# Pairing a Strand and Fitting a Helix: A Binder for Guanylate Kinase

The target is a bacterial guanylate kinase, an enzyme that passes a phosphate from ATP to GMP.

Target sequence: MKKGRLIVISAPSGTGKSTVVRKLCERMPELEHSISSTTRSKRPGEVQGVHYDFISDAEFQKRKNAGYFLECAQVHGASYGTPKNEIEKMLAQGKNILMDIDVQGGMQVKKNVPDAIMIFLLPPNMNVLEERLRRRGTDREEDVKTRLENANEELSYQDRYEHCFVNDDLEKTLSALQMVLKKYAHSNS

The binder is a designed miniprotein of 66 residues.

Starting design: EEEEKSLEELLEEFKRLSKEMKEKGIMKMKLYPDGRIGIMMEPNADLEALERAMELGRRIRRRLRQ

This is the structural model for those sequences.
């Protein structure tokens, strides 16, 4: 039977990836969205098992050493990982799975799952990205500079992805993503 | 019907389309061994150009599966 496809979306922080992913899943209800494990603290409004599987540093390291994760990355001092067995189970059921992960995880998936569909989202330009990062409230200037440096490093990975789309007009971005997925993930056509 | 075009004919269409899109500054295209067409869209590329590329990729992949 036909195996499902893994879709990876990566983007620099501040590009609007979360909104794109949410809206894409609303438009394509057949897409499953993977739930990562993380060592960061749960934020107000987040729900265990819905947004993340929140675990301790010790538990994360134990699972990592046991080969539990398909990919893992460390972002801003916290660890993130995707449970391999759940992903493999869903793919075997013919489900297409959306993974919104950073470039570190994306490169691991690309290596381990060569037929994964790799998508990179770009901000319209660096000025827009900087402005969005500054609007996160009262971040200190040094913290903003660090995030911009990280975003520039992440941008260097765009050539490693199959598809690269600018996220400026949300509707255009969603339409482009749907076109790609309908042609390559949907039906083996 | 599209199924009557040979793989060779579809690959020639890819070369022509890829050159056109690059010269117009709309997108860069890359063909993968499994028939997927990867897209690096310019910010102002229109969705019709993307649809042409994706449909060509679908047709190539279909012929590869025979």
């Amino acid at each position: 039977m036909k195996k499902g496809r893994l879709i990876v979306i990566s983007a620099p922080s501040g590009t609007g990836k979360s909104t794109v992913v949410r809206k894409l899943c609303e438009r394509m209800p057949e897409l499953e969205h993977s739930i990562s494990s993380t060592t960061r603290s749960k934020r107000p409004g987040e729900v265990q098992g819905v947004h993340y599987d929140f675990i301790s540093d010790a538990e994360f390291q134990k699972r990592k050493n046991a080969g539990y994760f398909l990919e893992c990355a460390q972002v801003h001092g916290a660890s993130y990982g995707t449970p391999k067995n759940e992903i493999e189970k869903m793919l075997a059921q013919g489900k297409n799975i959306l993974m919104d992960i950073d470039v570190q995880g994306g490169m691991q998936v690309k290596k381990n799952v060569p037929d994964a569909i790799m998508i990179f989202l770009l901000p319209p330009n660096m000025n827009v990205l900087e402005e969005r990062l500054r609007r996160r409230g009262t971040d200190r200037e040094e913290d903003v500079k660090t995030r911009l440096e990280n975003a520039n490093e992440e941008l260097s990975y765009q050539d490693r992805y199959e598809h690269c789309f600018v996220n400026d007009d949300l509707e255009k971005t969603l339409s482009a993503l749907q076109m790609v997925l309908k042609k390559y993930a949907h039906s083996n056509s | 019907e599209e199924e009557e075009k040979s793989l060779e004919e579809l690959l020639e269409e890819f070369k022509r389309l890829s050159k056109e899109m690059k010269e117009k500054g709309i997108m860069k295209m890359k063909l993968y061994p499994d028939g997927r067409i990867g897209i690096m869209m310019e910010p102002n590329a229109d969705l019709e150009a993307l649809e042409r590329a994706m449909e060509l990729g679908r047709r190539i992949r279909r012929r590869l599966r025979q």

The structures and the changes in binding described here are all a computational model's predictions, not observations. Whether any of these designs really binds is unknown.

In the starting model, the binder's second strand runs beside a target strand. Binder Ile39 and Met41 share backbone hydrogen bonds with target Glu162 and Cys164, and their side chains rest against target Phe165. The binder's second helix lies over target helices near the end of the chain. There Leu47, Leu50 and Met54 cover a largely nonpolar surface that includes Ala176, Met179 and Val180, while Glu55 forms a salt bridge with Lys183. At the edge, binder Arg36 pairs with target Glu162.

## Methionine in place of Ile37

The first round changes one residue in the second strand. Ile37 reaches the target through its backbone, which hydrogen-bonds to target Tyr184. The swap exchanges a compact, branched side chain for a longer, more flexible one.

With methionine here, predicted binding comes out far weaker than for the starting design, which remains the best design so far. The model no longer finds a placement it trusts, so there are no new contacts to read. Methionine has a backbone too, so the lost hydrogen bond does not by itself explain the size of the drop.

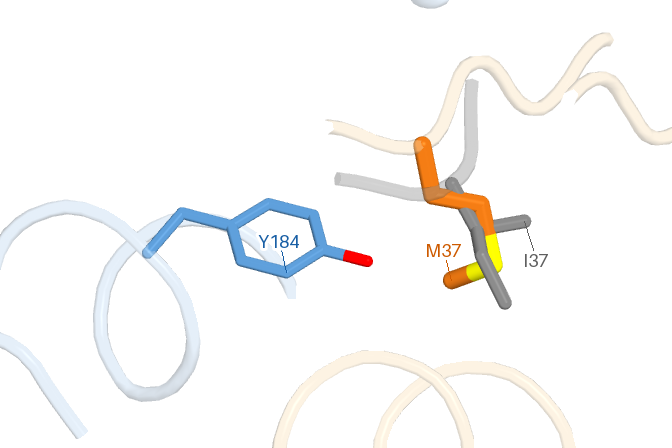
Methionine (orange) in place of binder Ile37 (gray), laid onto the earlier design's pose, with target Tyr184 in blue. In every panel, a dashed line is a polar contact in that particular model; the description keeps to bonds found in a majority of the models.

## Threonine in place of Ile39, arginine in place of Leu47

Ile39, in the second strand, shares backbone hydrogen bonds with target Glu162 and Cys164, bonds through its backbone to His163, and rests against Phe165. Leu47, on the second helix, lies against target Lys172, Ser175, Ala176 and Met179. Both swaps bring polarity to nonpolar positions.

The pair is likely strongly detrimental to binding, by the model's estimate, and is not kept. Again no reliable placement emerges. Arginine probably fits poorly, since it sets a positive charge near target Lys172 and among nonpolar neighbors, but the round cannot separate the two swaps.

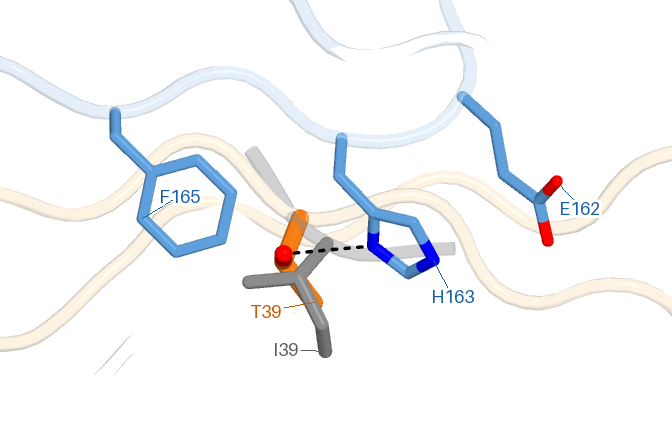
Threonine in place of binder Ile39, near target Glu162, His163 and Phe165.

## Phenylalanine in place of Ile37, tyrosine in place of Glu42

This round returns to Ile37, with its backbone bond to target Tyr184, and adds Glu42, a loop residue with no steady target contact. Both positions receive large aromatic side chains.

When the two swaps enter the best design so far, predicted binding improves, and both are carried forward. Phe37 lightly meets target Glu162, His163 and Tyr184, and Tyr42 grazes Val166. Nearby, Met41 adds a backbone pairing with Val166, while Arg36 loses its bond to the backbone of Ala116. The added aromatic surface may help, though the share owed to each swap is unknown.

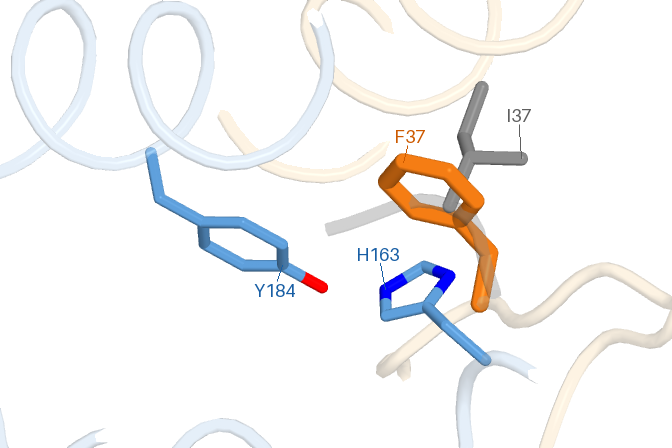
Phenylalanine in place of binder Ile37, beside target His163 and Tyr184.

## Leucine in place of Tyr32, glutamate in place of Leu47

Tyr32, in the first strand, hydrogen-bonds to the backbone of target Tyr161 and lies against Glu162. Leu47 still covers target Ser175, Ala176 and Met179. One swap removes a hydroxyl group; the other puts a negative charge on the helix.

The modelled affinity is greatly decreased relative to the best design so far, which stands unchanged. No dependable pose is found. Leucine cannot replace tyrosine's side-chain hydrogen bond, and glutamate probably pays a price for setting its charge against Ala176 and Met179. Either or both could be responsible.

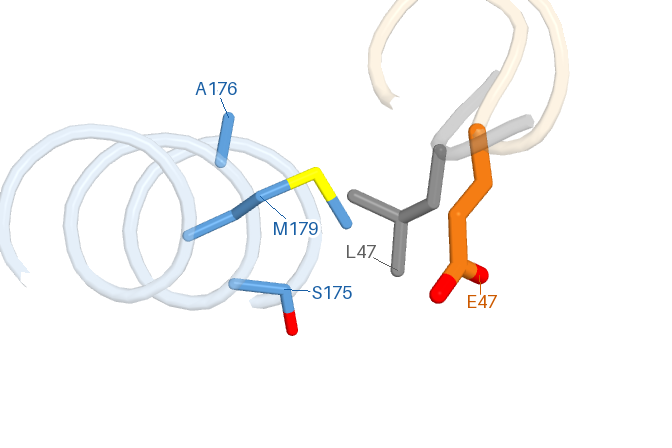
Glutamate in place of binder Leu47, laid onto the earlier design's pose, with target Ser175, Ala176 and Met179.

## Phenylalanine in place of Met41, methionine in place of Leu47, aspartate in place of Glu51, phenylalanine in place of Met54

Met41 pairs through its backbone with target Cys164 and Val166 and covers Phe165 and Ala176. On the helix, Leu47 meets Ser175, Ala176 and Met179; Glu51 touches Met179 and forms a salt bridge with Lys183; Met54 covers His163, Val180 and Lys183. Every swap keeps the general character of its residue.

With all four, binding is predicted to be weaker than for the best design so far, and none is kept. Yet the replacements hold nearly all the old contacts, and Phe54 even adds Tyr184. The one listed loss is Ile39's contact with Phe165, so the contacts offer only a thin explanation.

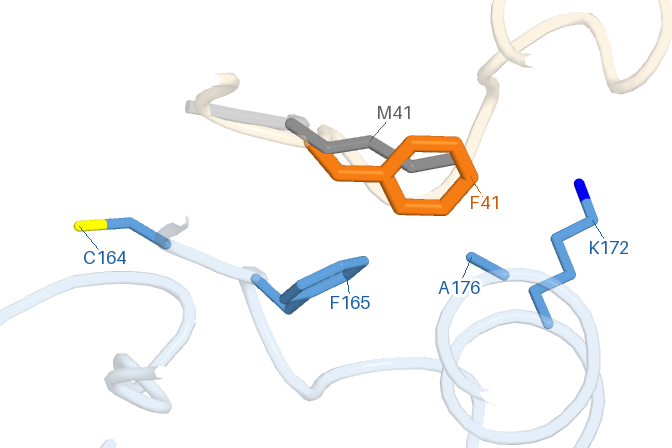
Phenylalanine in place of binder Met41, near target Cys164, Phe165, Lys172 and Ala176.

## Serine in place of Ile39, threonine in place of Arg65

Ile39 now pairs through its backbone with target Glu162 and Cys164 and rests against His163 and Phe165. Arg65, late in the second helix, has no steady contact.

The combination is likely detrimental to binding, the model suggests, and the best design so far stays. Ser39 keeps both backbone pairings and hydrogen-bonds to His163, but its nonpolar contact with Phe165 is gone. Thr65 still touches nothing. Serine's small, polar side chain probably gives up useful nonpolar cover.

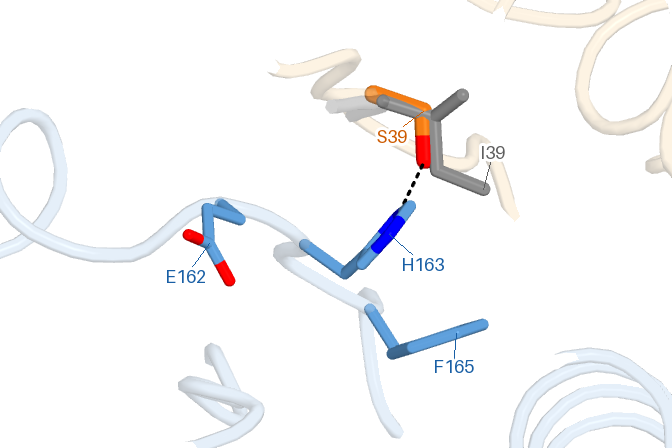
Serine in place of binder Ile39, with target Glu162, His163 and Phe165.

## Glutamate in place of Lys5, tyrosine in place of Met40 and Met41, phenylalanine in place of Leu50

Lys5 lies in a loop away from the target. Met40 meets target Leu122 and Cys164, Met41 pairs with Cys164 and Val166 while covering Phe165 and Ala176, and Leu50 sits on Ala176, Met179 and Val180. Three of the swaps add aromatic bulk at the interface.

When they are introduced together, predicted binding declines, and all are set aside. Tyr40 gains a hydrogen bond to Gln158, and Tyr41 one to His163, but the binder shifts in its pose. Tyr41 loses its pairing with Val166, and Arg36 its salt bridge with Glu162. The extra bulk may force the shift.

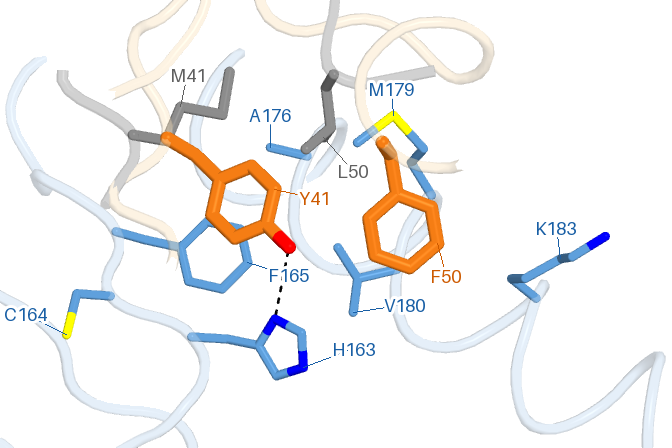
Tyrosine in place of binder Met41 and phenylalanine in place of Leu50, among target His163, Cys164, Phe165, Ala176, Met179, Val180 and Lys183.

## Valine in place of Phe37, lysine in place of Arg58

Phe37 lightly touches target Glu162, His163 and Tyr184. Arg58, on the second helix, brushes Ser187. The first swap trims an aromatic side chain; the second keeps the positive charge.

The variant's affinity is predicted to be decreased relative to the best design so far, which is retained. Val37 no longer reaches Tyr184, and Lys58 has no steady contact. Valine's smaller size plausibly accounts for the lost reach, but the two swaps are not separated.

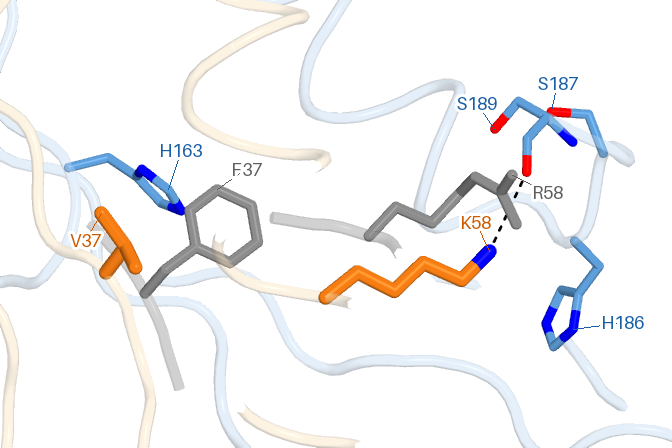
Valine in place of binder Phe37 and lysine in place of Arg58, near target His163, His186, Ser187 and Ser189.

## Valine in place of Met40

Met40, in the second strand, lies against target Leu122 and Cys164. This single swap shortens the side chain.

With valine, binding comes out stronger than for the best design so far, by prediction, and the swap is carried forward. Val40 keeps Cys164 but gives up Leu122. Elsewhere, binder Lys30 gains hydrogen bonds to the backbone of target Tyr161 and Glu162, and Met41 now meets Lys172. The smaller side chain may let the neighboring residues settle closer.

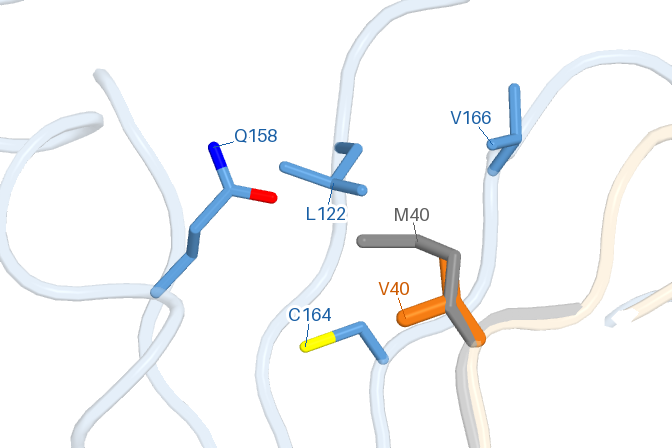
Valine in place of binder Met40, near target Leu122, Gln158, Cys164 and Val166.

## Tryptophan in place of Tyr32, glutamine in place of Arg36, aspartate in place of Arg58, lysine in place of Arg61

Tyr32 brushes target Asp159, Tyr161 and Glu162. Arg36 forms a salt bridge with Glu162, and Arg58 lies against Ser187. Arg61 covers Tyr184 and hydrogen-bonds to Ser187, but sits close to the like charge of Arg5.

Together the four are likely neutral for binding, according to the model, and the best design so far stays as it is. Trp32 rests on Glu162, Gln36 only grazes it, Asp58 makes no steady contact, and Lys61 remains near Arg5. Several contacts vanish without a predicted cost, which the contacts alone do not explain.

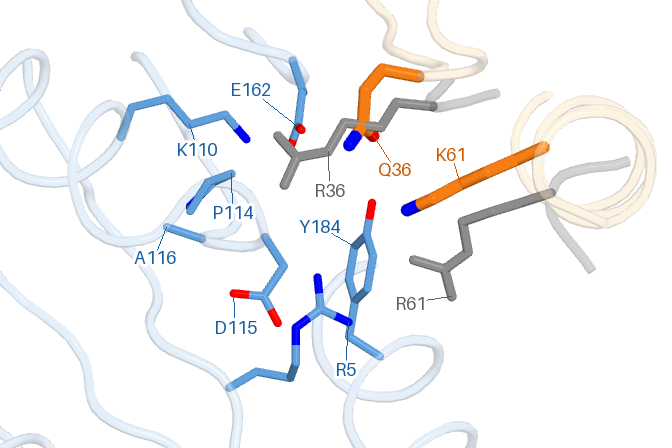
Glutamine in place of binder Arg36 and lysine in place of Arg61, near target Arg5, Lys110, Pro114, Asp115, Ala116, Glu162 and Tyr184.

## Threonine in place of Met54, tryptophan in place of Glu55

Met54 covers target His163, Val180, Lys183 and Tyr184 from the second helix. Its neighbor Glu55 holds a salt bridge with Lys183. One swap shrinks a nonpolar side chain, and the other removes a negative charge.

When both are made, predicted binding declines steeply, and neither is kept. The model offers no pose it can stand behind. Uncharged tryptophan cannot form the salt bridge with Lys183, and threonine offers less nonpolar surface; either loss could matter.

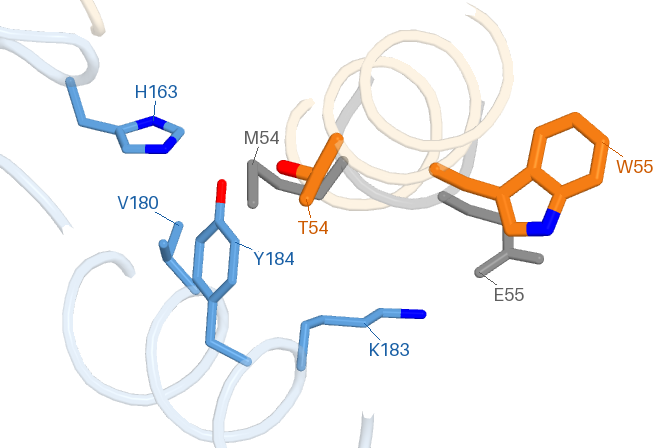
Threonine in place of binder Met54 and tryptophan in place of Glu55, near target His163, Val180, Lys183 and Tyr184.

## Leucine in place of Lys5, lysine in place of Gly38, threonine in place of Met41, aspartate in place of Glu55

Lys5 has no steady contact, and Gly38, in the second strand, just brushes target Glu162 and His163. Met41 pairs through its backbone with Cys164 and Val166 and covers Phe165, Lys172 and Ala176. Glu55 bridges to Lys183.

The variant's affinity is predicted to be increased relative to the best design so far, and all four swaps are carried forward. Lys38 forms a salt bridge with Asp159 and a hydrogen bond to Gln158. Thr41 keeps its backbone pairings and Phe165, Asp55 keeps its salt bridge, and Leu5 touches nothing. Arg36 trades its salt bridge with Glu162 for a bond to the backbone of Asp159. Lysine's positive charge beside Asp159 is the clearest likely benefit, though not an isolated one.

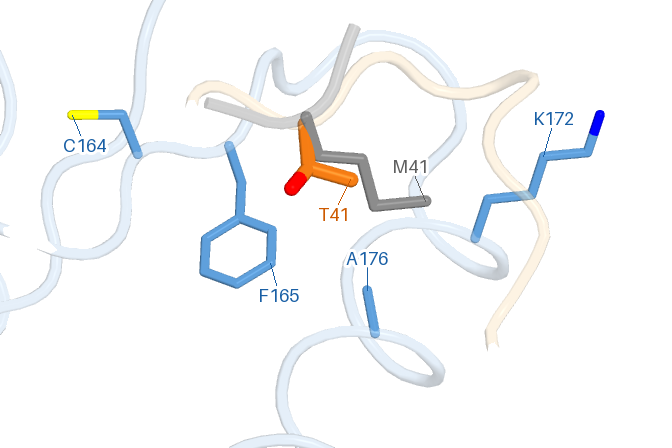
Threonine in place of binder Met41, near target Cys164, Phe165, Lys172 and Ala176.

## Aspartate in place of Asn44

Asn44 sits in the loop before the second helix and has no steady target contact. The swap gives it a negative charge.

With aspartate, binding is predicted to be about equal to that of the best design so far, which is retained. Asp44 does form a salt bridge with target Lys172. The cost of stripping water from both charges may cancel the gain.

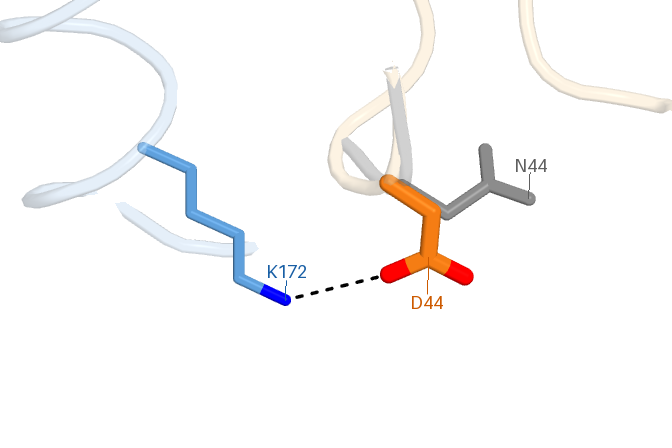
Aspartate in place of binder Asn44, near target Lys172.

## Alanine in place of Lys38, isoleucine in place of Val40, aspartate in place of Pro43, isoleucine in place of Leu50

Lys38 bonds with target Gln158 and Asp159 and also lies against Cys164. Val40 meets Cys164, Pro43 rests on Val166, and Leu50 covers Ala176, Met179 and Val180.

This set is likely strongly detrimental to binding, in the model's view, and is not kept. Ala38 only skims Tyr161 and Glu162, Asp43 touches nothing steadily, and Ile50 keeps Met179 alone. Ile40 still meets Cys164, and Asn44 gains bonds to Thr173 and the backbone of Val166. Alanine cannot supply lysine's charge, a probable part of the loss.

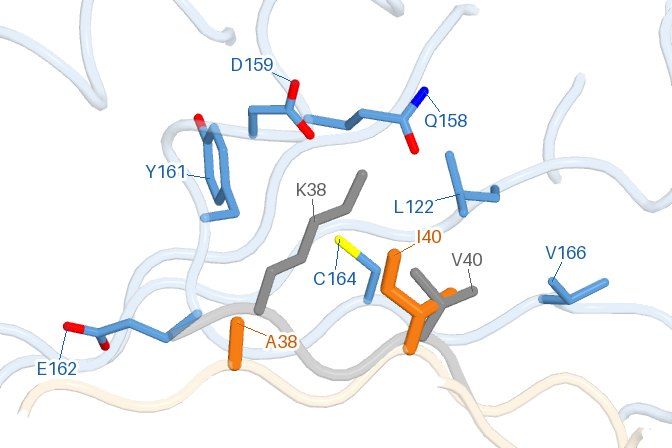
Alanine in place of binder Lys38 and isoleucine in place of Val40, near target Leu122, Gln158, Asp159, Tyr161, Glu162, Cys164 and Val166.

## Glycine in place of Lys38, leucine in place of Pro43, phenylalanine in place of Leu50 and Glu51

Lys38, Pro43 and Leu50 hold the contacts just described for the best design so far. Glu51, on the second helix, touches target Met179 and forms a salt bridge with Lys183.

When the four swaps are introduced, predicted binding falls sharply, and the best design so far stands. No trustworthy pose results. The set removes two charged side chains that face opposite charges on the target, a likely handicap, but the round does not show which swap matters most.

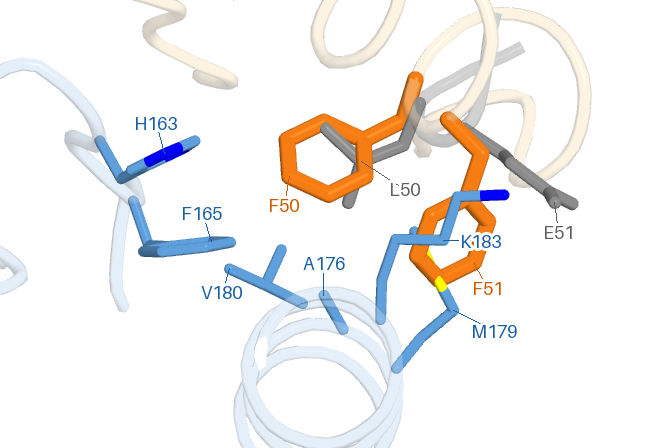
Phenylalanine in place of binder Leu50 and Glu51, laid onto the earlier design's pose, near target His163, Phe165, Ala176, Met179, Val180 and Lys183.

## The final design

The overall best is the design that emerged from the round with Lys38 and Thr41. It carries Leu5, Phe37, Lys38, Val40, Thr41, Tyr42 and Asp55, and its predicted binding is far stronger than the starting design's.

Final design: EEEELSLEELLEEFKRLSKEMKEKGIMKMKLYPDGRFKIVTYPNADLEALERAMDLGRRIRRRLRQ

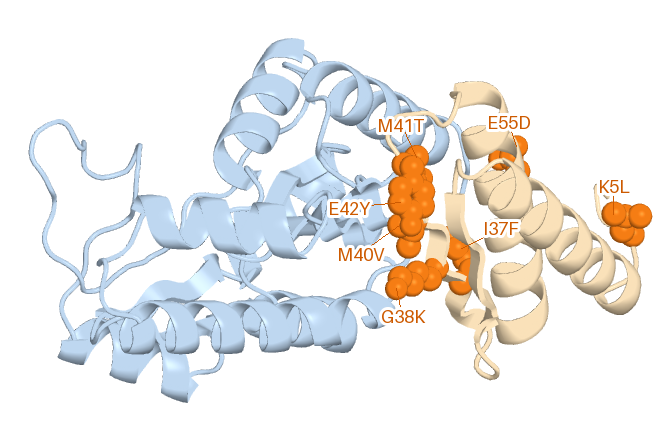
The whole final complex, with the target in pale blue, the binder in pale orange, and side chains that differ from the start as orange spheres.

## What this target wants from a binder

The predictions favor a strand that pairs with target residues 162 to 166. At binder position 39, isoleucine is the safest choice: threonine and serine both appear only in weakened sets. Position 37 favors phenylalanine over isoleucine, methionine or valine, though only methionine was tested alone. Position 40 favors a small nonpolar residue, and valine's advantage over methionine is the one gain tied to a single swap. At 41, threonine belongs to an improved set, while phenylalanine and tyrosine belong to weakened ones.

Position 38 favors a positive charge facing Asp159. Lysine arrives with a gain, and both sets that remove it lose heavily, always in company with other swaps.

The helix needs nonpolar side chains at 47, 50 and 54 to cover Ala176, Met179 and Val180. Leucine, leucine and methionine remain the favored choices, and charge at 47 is best avoided. Negative charges at 51 and 55 suit Lys183; at 55, aspartate serves as well as glutamate in forming the salt bridge. Proline at 43 is worth keeping, since both sets that replace it do badly.

The rim is more forgiving. Asp44 adds a salt bridge without a predicted gain, and four swaps at 32, 36, 58 and 61 together change little. A new contact is therefore not proof of better binding: the predictions favor protecting the paired strand and the nonpolar helix face first, then placing charge where the target offers its opposite.